Reading the interface between a minibinder and an enoyl-CoA hydratase

A tryptophan on a loop is the most distinctive residue of this site on a bacterial (R)-specific enoyl-CoA hydratase. The site also includes a strand, the loop that follows it and parts of nearby helices.

The target sequence: MPSGRYFEDFETSATLRHWPGKTVTEYDHHLFCLLTMHCHPLHLDHHYAQSATRWQRPLVTSAYVFSLLCGLSARDITGQAITHLSFGSFCHPAPVFHGDTLYAQTRVLTMRDPSPSKRGGEVHAETSGHKQDGTLVYSFTRRLIVNKRCPARPATEPRAAAEPDR

The starting minibinder, 89 residues long: GPLTPYEQLEQRIRDLIEQFAPQLTPEDQEEARRIAEQILAKAAKVDKSDPGKFKLDVELKSDGSPSGKALFELGLQMQLAAFDYAYQD

The predicted pose of the binder on its target:
């Protein structure tokens, strides 16, 4: 969809399954950690992770997982988004390791049209990520303002489509 | 002496608040401390044998101002640190 999803294209209770997924590689995760200075040995020190933690391998940082889910959902959710108002309801139900493939999905919880003449409407949604085997690894909610395809003309204007063709 | 994992989380959160404080209005500094208190209260109760049950209901808002954007980023960093803490032995 070249212009992205407008407010009117969302449906309450619908689930958007974002494609493609992303395999989390050691290269990608290490680069992210170095660029963002996530330096805890749990993520970067393979000897420590293997020998001194119950996971026995490096854990992918929650920051990477959150950021990846935002990226995986962007084409379907944020193409016509004006802004994010908030994020909340965070949980991280299972660990992520190198080699896991993550898929994201977004469930539309509610929609609110603040005014027919406003250029955008509010979408409240839950974005979640799961591994290839269906294991839920992360979820959060967000509120965003999304452009309308066809906002109504304000009541004070004479005609909605008059100026260019009339 | 060496800090426990929970004391390390507390110190990390204090450091984050100090780092962001110059960018925050006084009102947003107080909001940052309230968010930190909520996160730390939840983290104190984490069952590390099942860290996946750890949940944060803290809503992070941005009003688009420079202070509001900084507060949003600070709140995100604090909650992400708490999730890493939950998975730390």
């Amino acid at each position: 969809m070249p212009s992205g999803r407008y407010f009117e294209d969302f449906e309450t209770s619908a689930t958007l399954r974002h494609w493609p997924g992303k395999t989390v590689t050691e290269y990608d995760h290490h680069l992210f950690c170095l660029l963002t200075m996530h330096c805890h040995p749990l993520h970067l020190d393979h000897h420590y992770a293997q020998s001194a933690t119950r996971w026995q391998r490096p854990l992918v940082t929650s920051a990477y997982v959150f950021s990846l889910l935002c990226g995986l959902s962007a084409r379907d959710i944020t193409g016509q988004a004006i802004t994010h108002l908030s994020f909340g309801s965070f949980c991280h139900p299972a660990p992520v390791f190198h080699g896991d493939t993550l898929y994201a999905q977004t469930r539309v919880l509610t929609m609110r049209d603040p005014s027919p003449s406003k250029r955008g409407g509010e979408v409240h949604a839950e974005t979640s990520g799961h591994k290839q085997d269906g294991t839920l690894v992360y979820s959060f909610t967000r509120r965003l303002i999304v452009n309308k395809r066809c906002p109504a003309r304000p009541a004070t204007e004479p005609r909605a489509a008059a100026e260019p063709d009339r | 002496g060496p800090l426990t994992p929970y004391e390390q989380l507390e110190q990390r959160i204090r450091d984050l608040i100090e780092q962001f404080a110059p960018q925050l209005t006084p009102e947003d500094q107080e909001e940052a401390r309230r968010i930190a208190e909520q996160i730390l209260a939840k983290a104190a109760k984490v069952d590390k044998s099942d860290p996946g049950k750890f949940k944060l209901d803290v809503e992070l808002k941005s009003d688009g101002s420079p202070s509001g954007k900084a507060l949003f980023e600070l709140g995100l960093q604090m909650q992400l640190a708490a999730f890493d803490y939950a998975y730390q032995d």

All structures and binding changes here come from computation, and none is an experimental observation.

The tryptophan is the target's Trp55. A loop and strand of the binder pair with the target's backbone between Leu85 and Phe90, while the binder's third helix lies across the site. Each variant is compared with the parent sequence, meaning the best design up to that point, and a mutation is carried forward only where stated.

Q: What does E59V do in the binder's first strand?

A: Predicted binding stays about the same. Glu59 rests against the target's Ser86 and hydrogen-bonds to it, whereas valine only grazes target Ser86 and Phe87. That hydrogen bond seems dispensable, or valine's preference for strands may offset its loss.

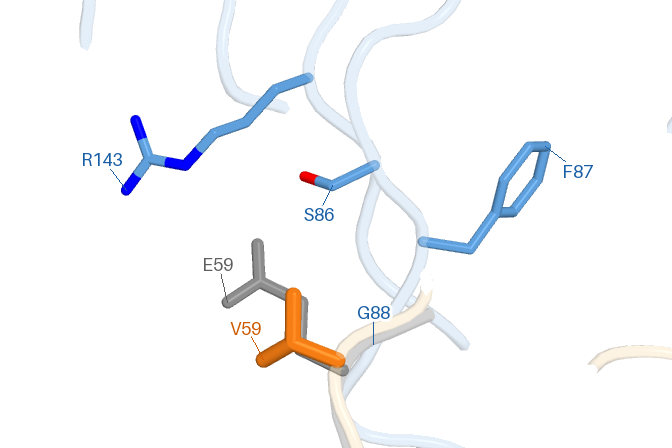
E59V, with the old side chain in gray, the new one in orange, and target Ser86, Phe87, Gly88 and Arg143 in blue. Here and below, any dashes link polar atoms that lie close in one sampled model; the discussion ignores those that don't recur across predictions.

Q: How does Y87M, near the end of the binder's third helix, fare?

A: It is expected to hurt. Tyr87 lies against the target's Trp55, Leu59, His92, Ala94 and Pro95, and hydrogen-bonds to the backbone of His92 and Ala94. Methionine keeps much of the packing but loses those bonds and no longer leans on Trp55. A flexible, nonpolar chain seems an incomplete substitute for a ring tipped with a hydroxyl.

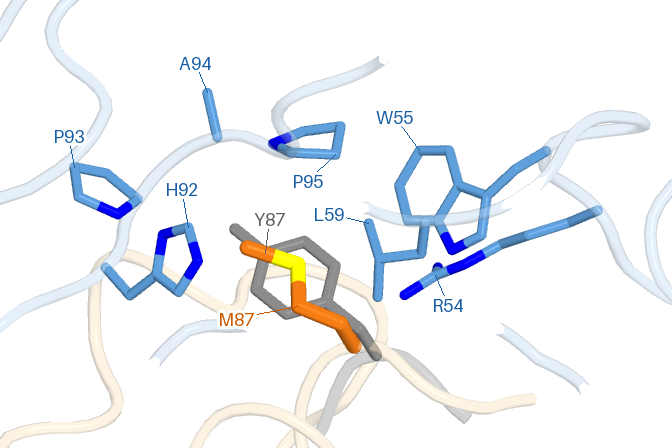
Y87M among target Trp55, Leu59, His92, Ala94 and Pro95.

Q: What follows from F54L in the binder's loop?

A: The modelled interaction gets stronger, and F54L joins the parent sequence. Phenylalanine only brushes the target's Cys91 and His92, and leucine touches these and Phe90 just as lightly. The benefit may be indirect: binder Leu56 now meets target Phe90, binder Phe83 reaches target Tyr138, and binder Tyr87 adds a hydrogen bond to the backbone of target Pro93.

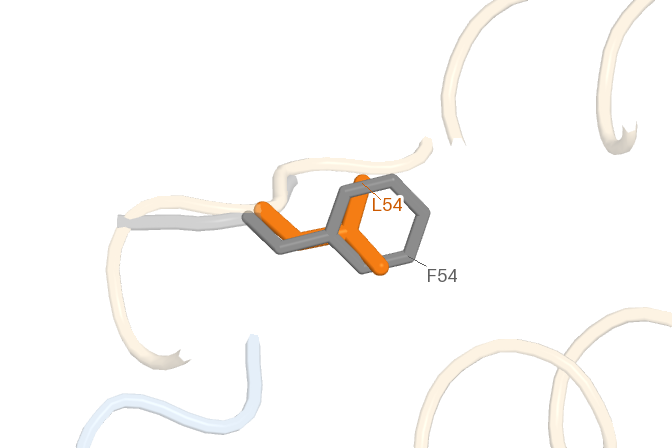
F54L, with no target residue close enough to be drawn.

Q: What about L56W, further along that loop?

A: This mutation is predicted to weaken binding. Like leucine, tryptophan lies against the target's Phe90 and pairs with its backbone, and it adds a backbone bond to target Ser89. However, binder Leu60 loses its packing with Phe90, and the third helix gives up contacts with target Tyr138 and Phe66. The bulky ring may displace its neighbours.

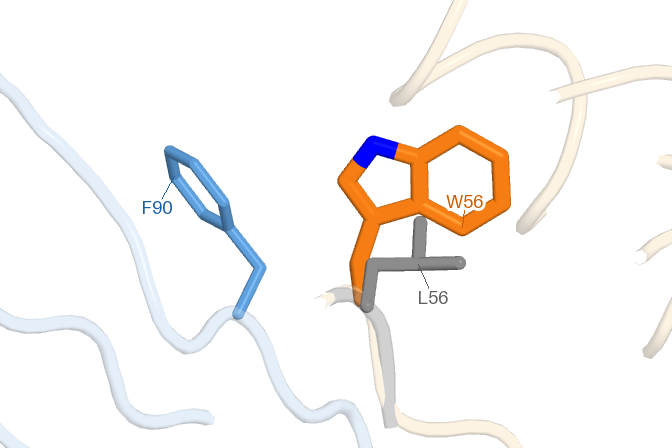
L56W beside the target's Phe90.

Q: And L56V at the same position?

A: The modelled interaction hardly changes. Valine preserves both the backbone bond and the packing with the target's Phe90, although binder Phe83 slips away from target Tyr138. A smaller aliphatic side chain appears sufficient here.

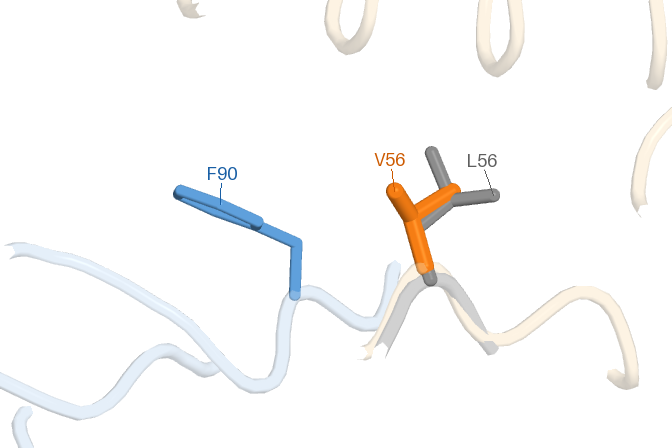
L56V next to the target's Phe90.

Q: Does K55M, in the same binder loop, make a difference?

A: It is expected neither to help nor to hurt. Lysine sits against the target's Cys91, and methionine keeps that contact while also reaching target Ser89. Both offer a long chain for packing, which suggests that the positive charge matters little.

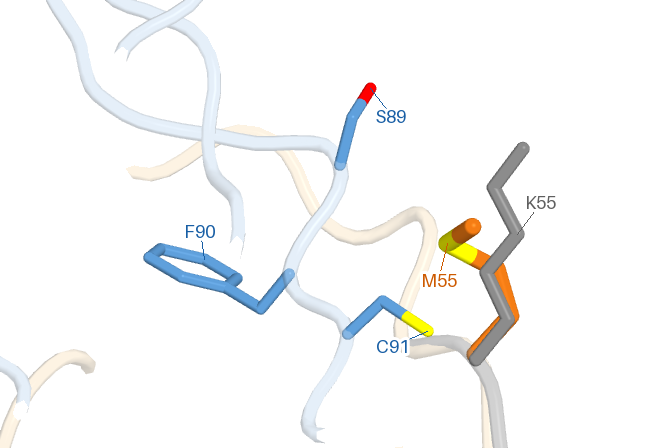
K55M with target Ser89, Phe90 and Cys91.

Q: What happens with P51F, earlier in the loop?

A: The modelled interaction gets much weaker. Either residue contacts the target's Trp55, so the direct contact does not explain the drop. Elsewhere, some contacts form but those that arrived with F54L disappear. Proline restricts the backbone and may hold this loop in a useful shape.

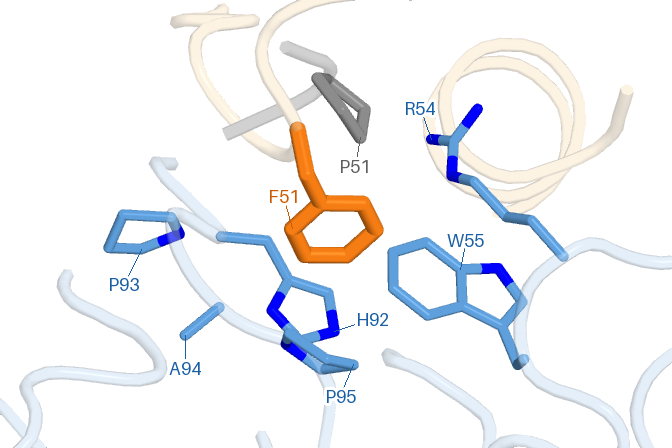
P51F near target Arg54, Trp55 and His92 through Pro95.

Q: How does the binder's third helix respond to Y87I?

A: This is predicted to weaken binding sharply. Isoleucine still meets the target's Trp55 and touches Leu59, but it loses tyrosine's hydrogen bonds and its packing with target His92, Ala94 and Pro95. Hydrophobicity alone seems inadequate without the reach to span that loop.

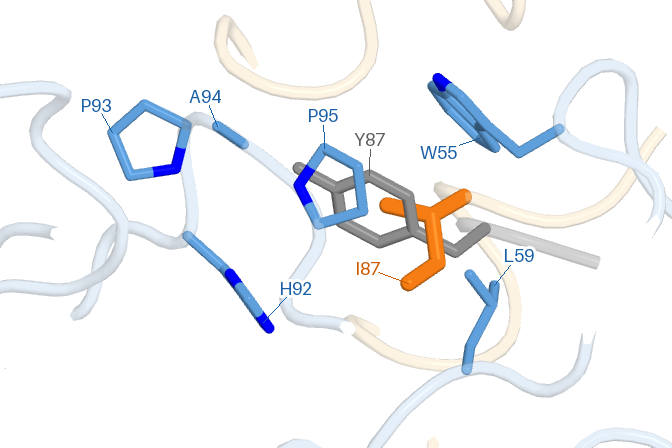
Y87I with target Trp55, Leu59 and His92 through Pro95.

Q: What if Y87E puts a charge there?

A: It is expected to hurt badly. Glutamate retains the backbone hydrogen bond to the target's Trp55 and rests on Leu59, but tyrosine's contacts from target His92 to Pro95 vanish. A carboxylate cannot donate a hydrogen bond as a hydroxyl does, and it probably suits these largely nonpolar surroundings poorly.

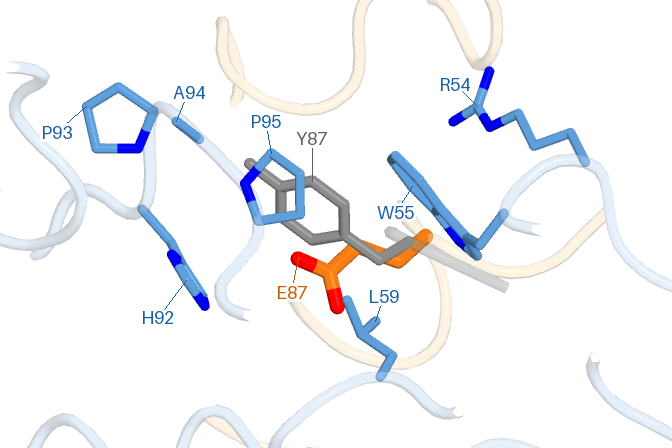
Y87E with target Arg54, Trp55, Leu59 and His92 through Pro95.

Q: What is the effect of P51V in the binder's loop?

A: The modelled interaction gets weaker. Proline's packing against the target's Trp55 gives way to glancing contact with target Arg54 and His92. Since a large and a small hydrophobic replacement both fall short, proline's particular shape is probably what counts.

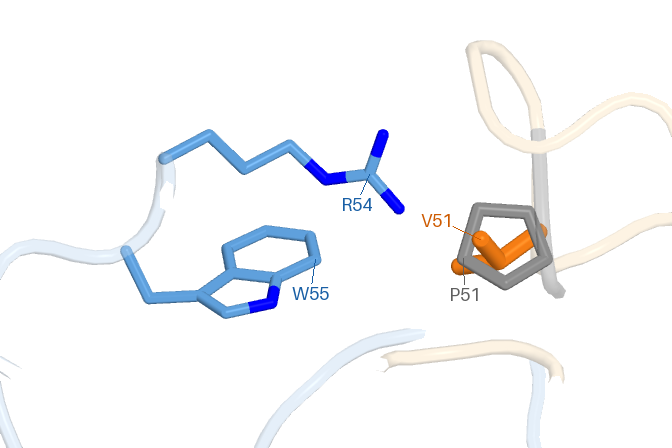
P51V beside target Arg54 and Trp55.

Q: How about D89P at the binder's C terminus?

A: Little change in binding is predicted. Aspartate forms a salt bridge with the target's Arg54 and a hydrogen bond to its backbone, while proline keeps only the contact with target Thr53. Polar interactions at a chain end may be worth little because they compete with water.

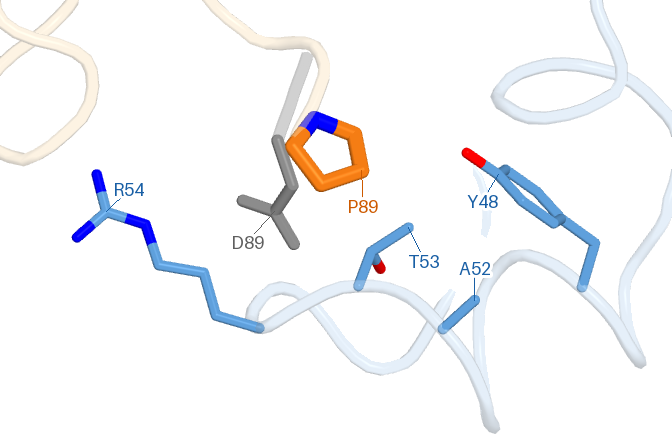
D89P with target Tyr48, Ala52, Thr53 and Arg54.

Q: What does Y87N do in the binder's third helix?

A: The mutation is predicted to weaken binding greatly. Asparagine touches the target's Trp55 and Leu59 but makes none of tyrosine's bonds to the backbone of target His92, Pro93 and Ala94. Its amide can donate hydrogen bonds, yet the side chain is probably too short to deliver them.

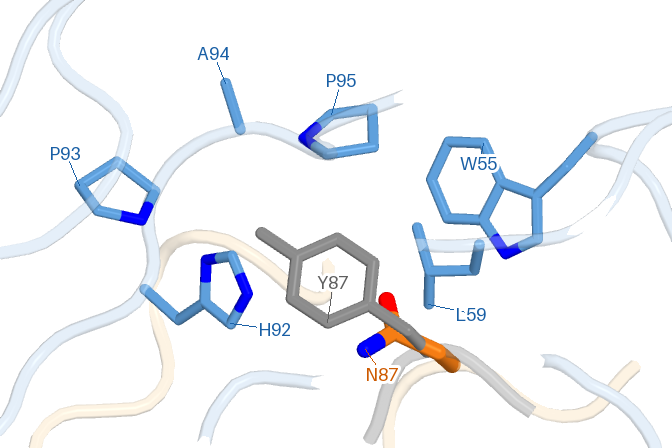
Y87N among target Trp55, Leu59 and His92 through Pro95.

Q: One helical turn earlier, how does D84S compare?

A: The modelled interaction holds roughly steady. Aspartate hydrogen-bonds to the target's Thr61 and Ser62, and serine keeps a bond only to Ser62. Binder Val58 gains a backbone bond to target Ser89, while some contacts near the binder's tail drop out. A small polar group appears to be enough.

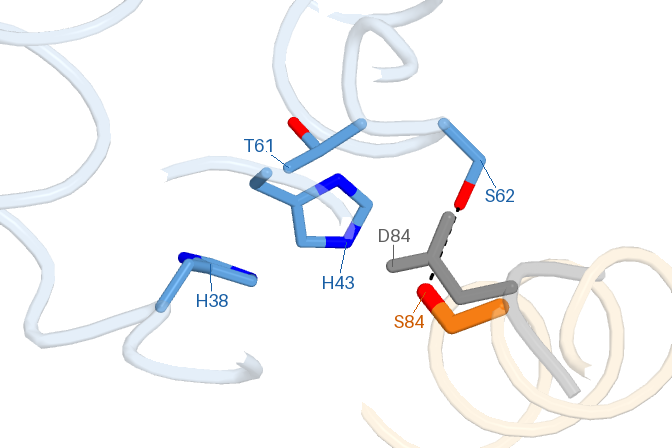
D84S with target His38, His43, Thr61 and Ser62.

Q: What happens when the binder's loop takes L54V?

A: This is expected to hurt. Valine skims the target's Phe90, Cys91 and His92 just as leucine does, so its own contacts offer no explanation. Elsewhere, contacts with target Phe90, Tyr138 and Phe66 are lost as others form. Branching close to the backbone may alter how the loop sits.

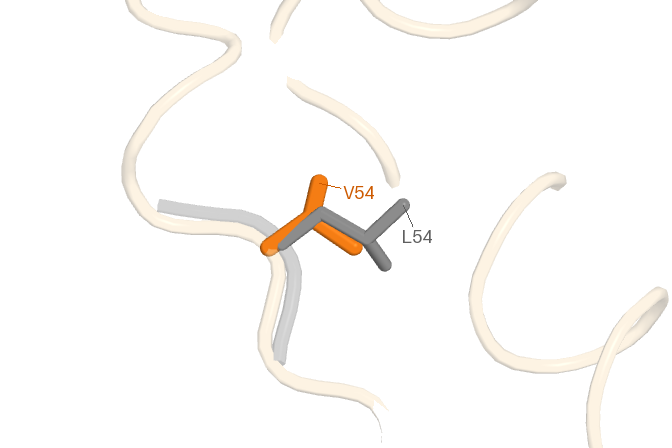
L54V, with no target residue near enough to appear.

Q: Where does Y87S leave the binder?

A: The modelled interaction becomes far weaker. Of tyrosine's contacts, only the backbone hydrogen bond to the target's Trp55 survives. A hydroxyl seems of little use without the ring that positions it and fills the space between target Trp55 and Pro95.

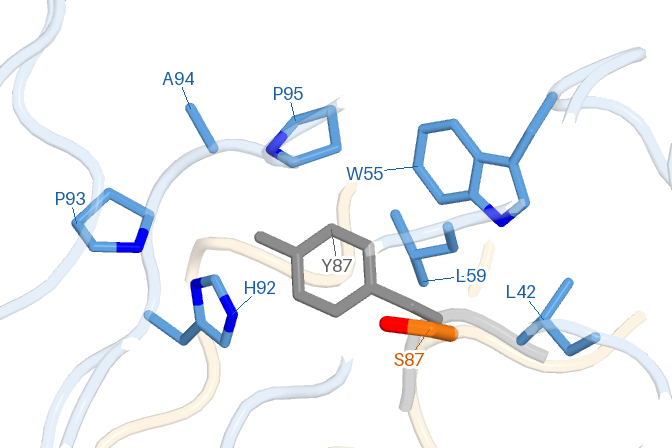
Y87S with target Leu42, Trp55, Leu59 and His92 through Pro95.

Q: What comes of F83M in the same helix?

A: Predicted binding is essentially unchanged. Methionine covers the target's Phe90, Cys91 and His92 as phenylalanine does, though it misses Tyr138 and some packing by the binder's loop and strand is lost. This position appears to accept hydrophobic bulk without an aromatic ring.

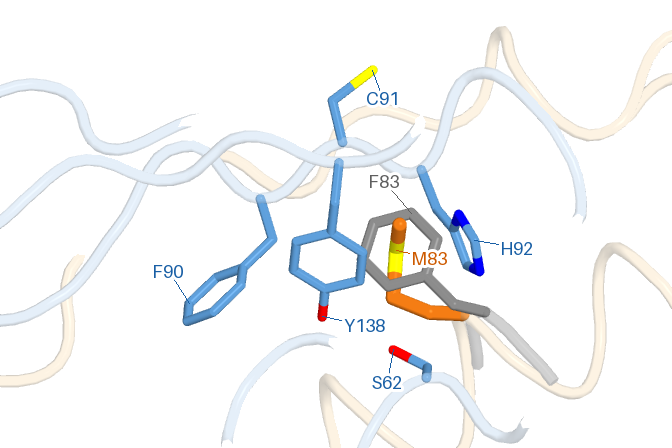
F83M with target Ser62, Phe90, Cys91, His92 and Tyr138.

Q: How does L80G, also in the third helix, turn out?

A: It is predicted to strengthen binding, and L80G enters the parent sequence. Leucine presses against the target's Ser62, Ala63 and Phe66, with a backbone hydrogen bond to Ser62, which glycine scarcely reaches. Binder Phe83 now meets target Ser62, binder Asp84 shifts toward target His40, and binder Val58 pairs with target Ser89, although some other contacts go. Glycine usually destabilizes helices, but removing bulk may let this one settle more comfortably.

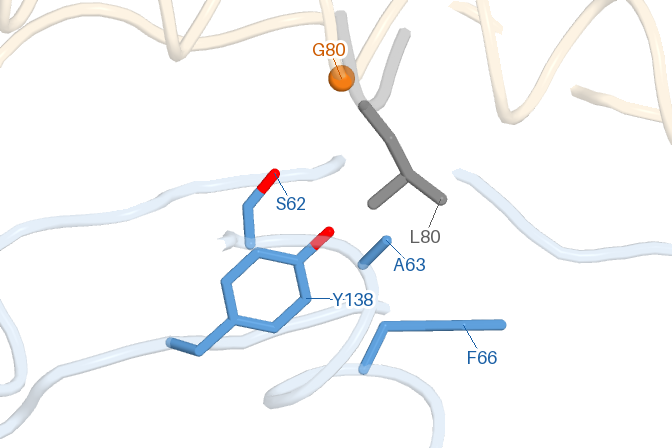
L80G facing target Ser62, Ala63, Phe66 and Tyr138.

Q: What does S49A change in the binder's loop?

A: It is expected to make no appreciable difference. Serine is in faint contact with the target's Arg54, and alanine makes a backbone hydrogen bond to it. Meanwhile, binder Pro51 loses its packing with target Trp55, so gains and losses may cancel.

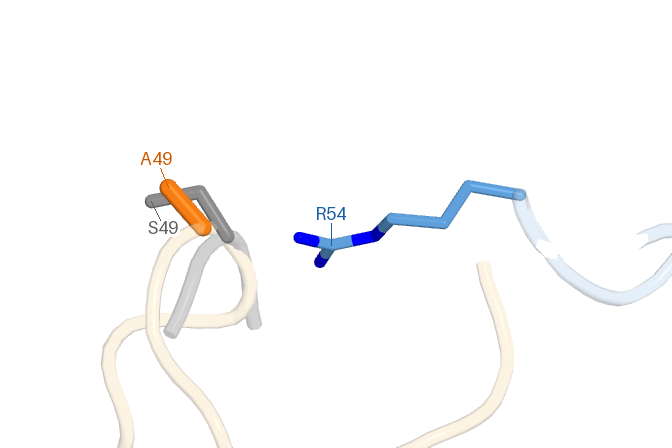
S49A beside the target's Arg54.

The best design overall is F54L+L80G, whose modelled interaction is far stronger than that of the start and whose interface is predicted with confidence.

Its sequence: GPLTPYEQLEQRIRDLIEQFAPQLTPEDQEEARRIAEQILAKAAKVDKSDPGKLKLDVELKSDGSPSGKALFELGLQMQGAAFDYAYQD

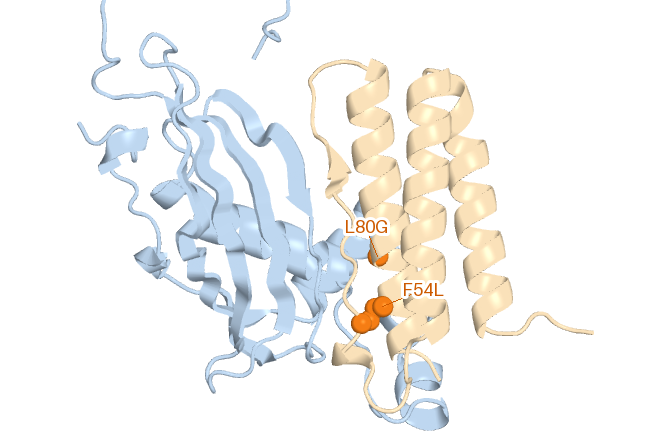
The final complex, with the target in pale blue, the binder in pale orange and the F54L+L80G positions as orange spheres.

Against this target, the predictions favor backbone pairing supported by a hydrophobic helix face. Binder Leu56, Val58, Leu60 and Ser62 pair with target Phe90, Ser89, Phe87 and Leu85, respectively, while binder Phe72, Leu76 and Phe83 cover the target's Phe87, Phe66 and Phe90. The clearest side-chain preference is for binder Tyr87, whose ring and hydroxyl appear to bridge target Trp55 and the loop from His92 to Pro95. The predictions also favor proline at binder position 51, leucine at 54 and glycine over leucine at 80, the latter two apparently acting through their neighbours.

There is more latitude elsewhere in the binder: leucine or valine at 56, phenylalanine or methionine at 83, and aspartate or serine at 84, with no evident need for charge at 55, 59 or 89. What the predictions advise against is replacing the binder's Tyr87 or Pro51, putting tryptophan at 56, or using phenylalanine or valine at 54.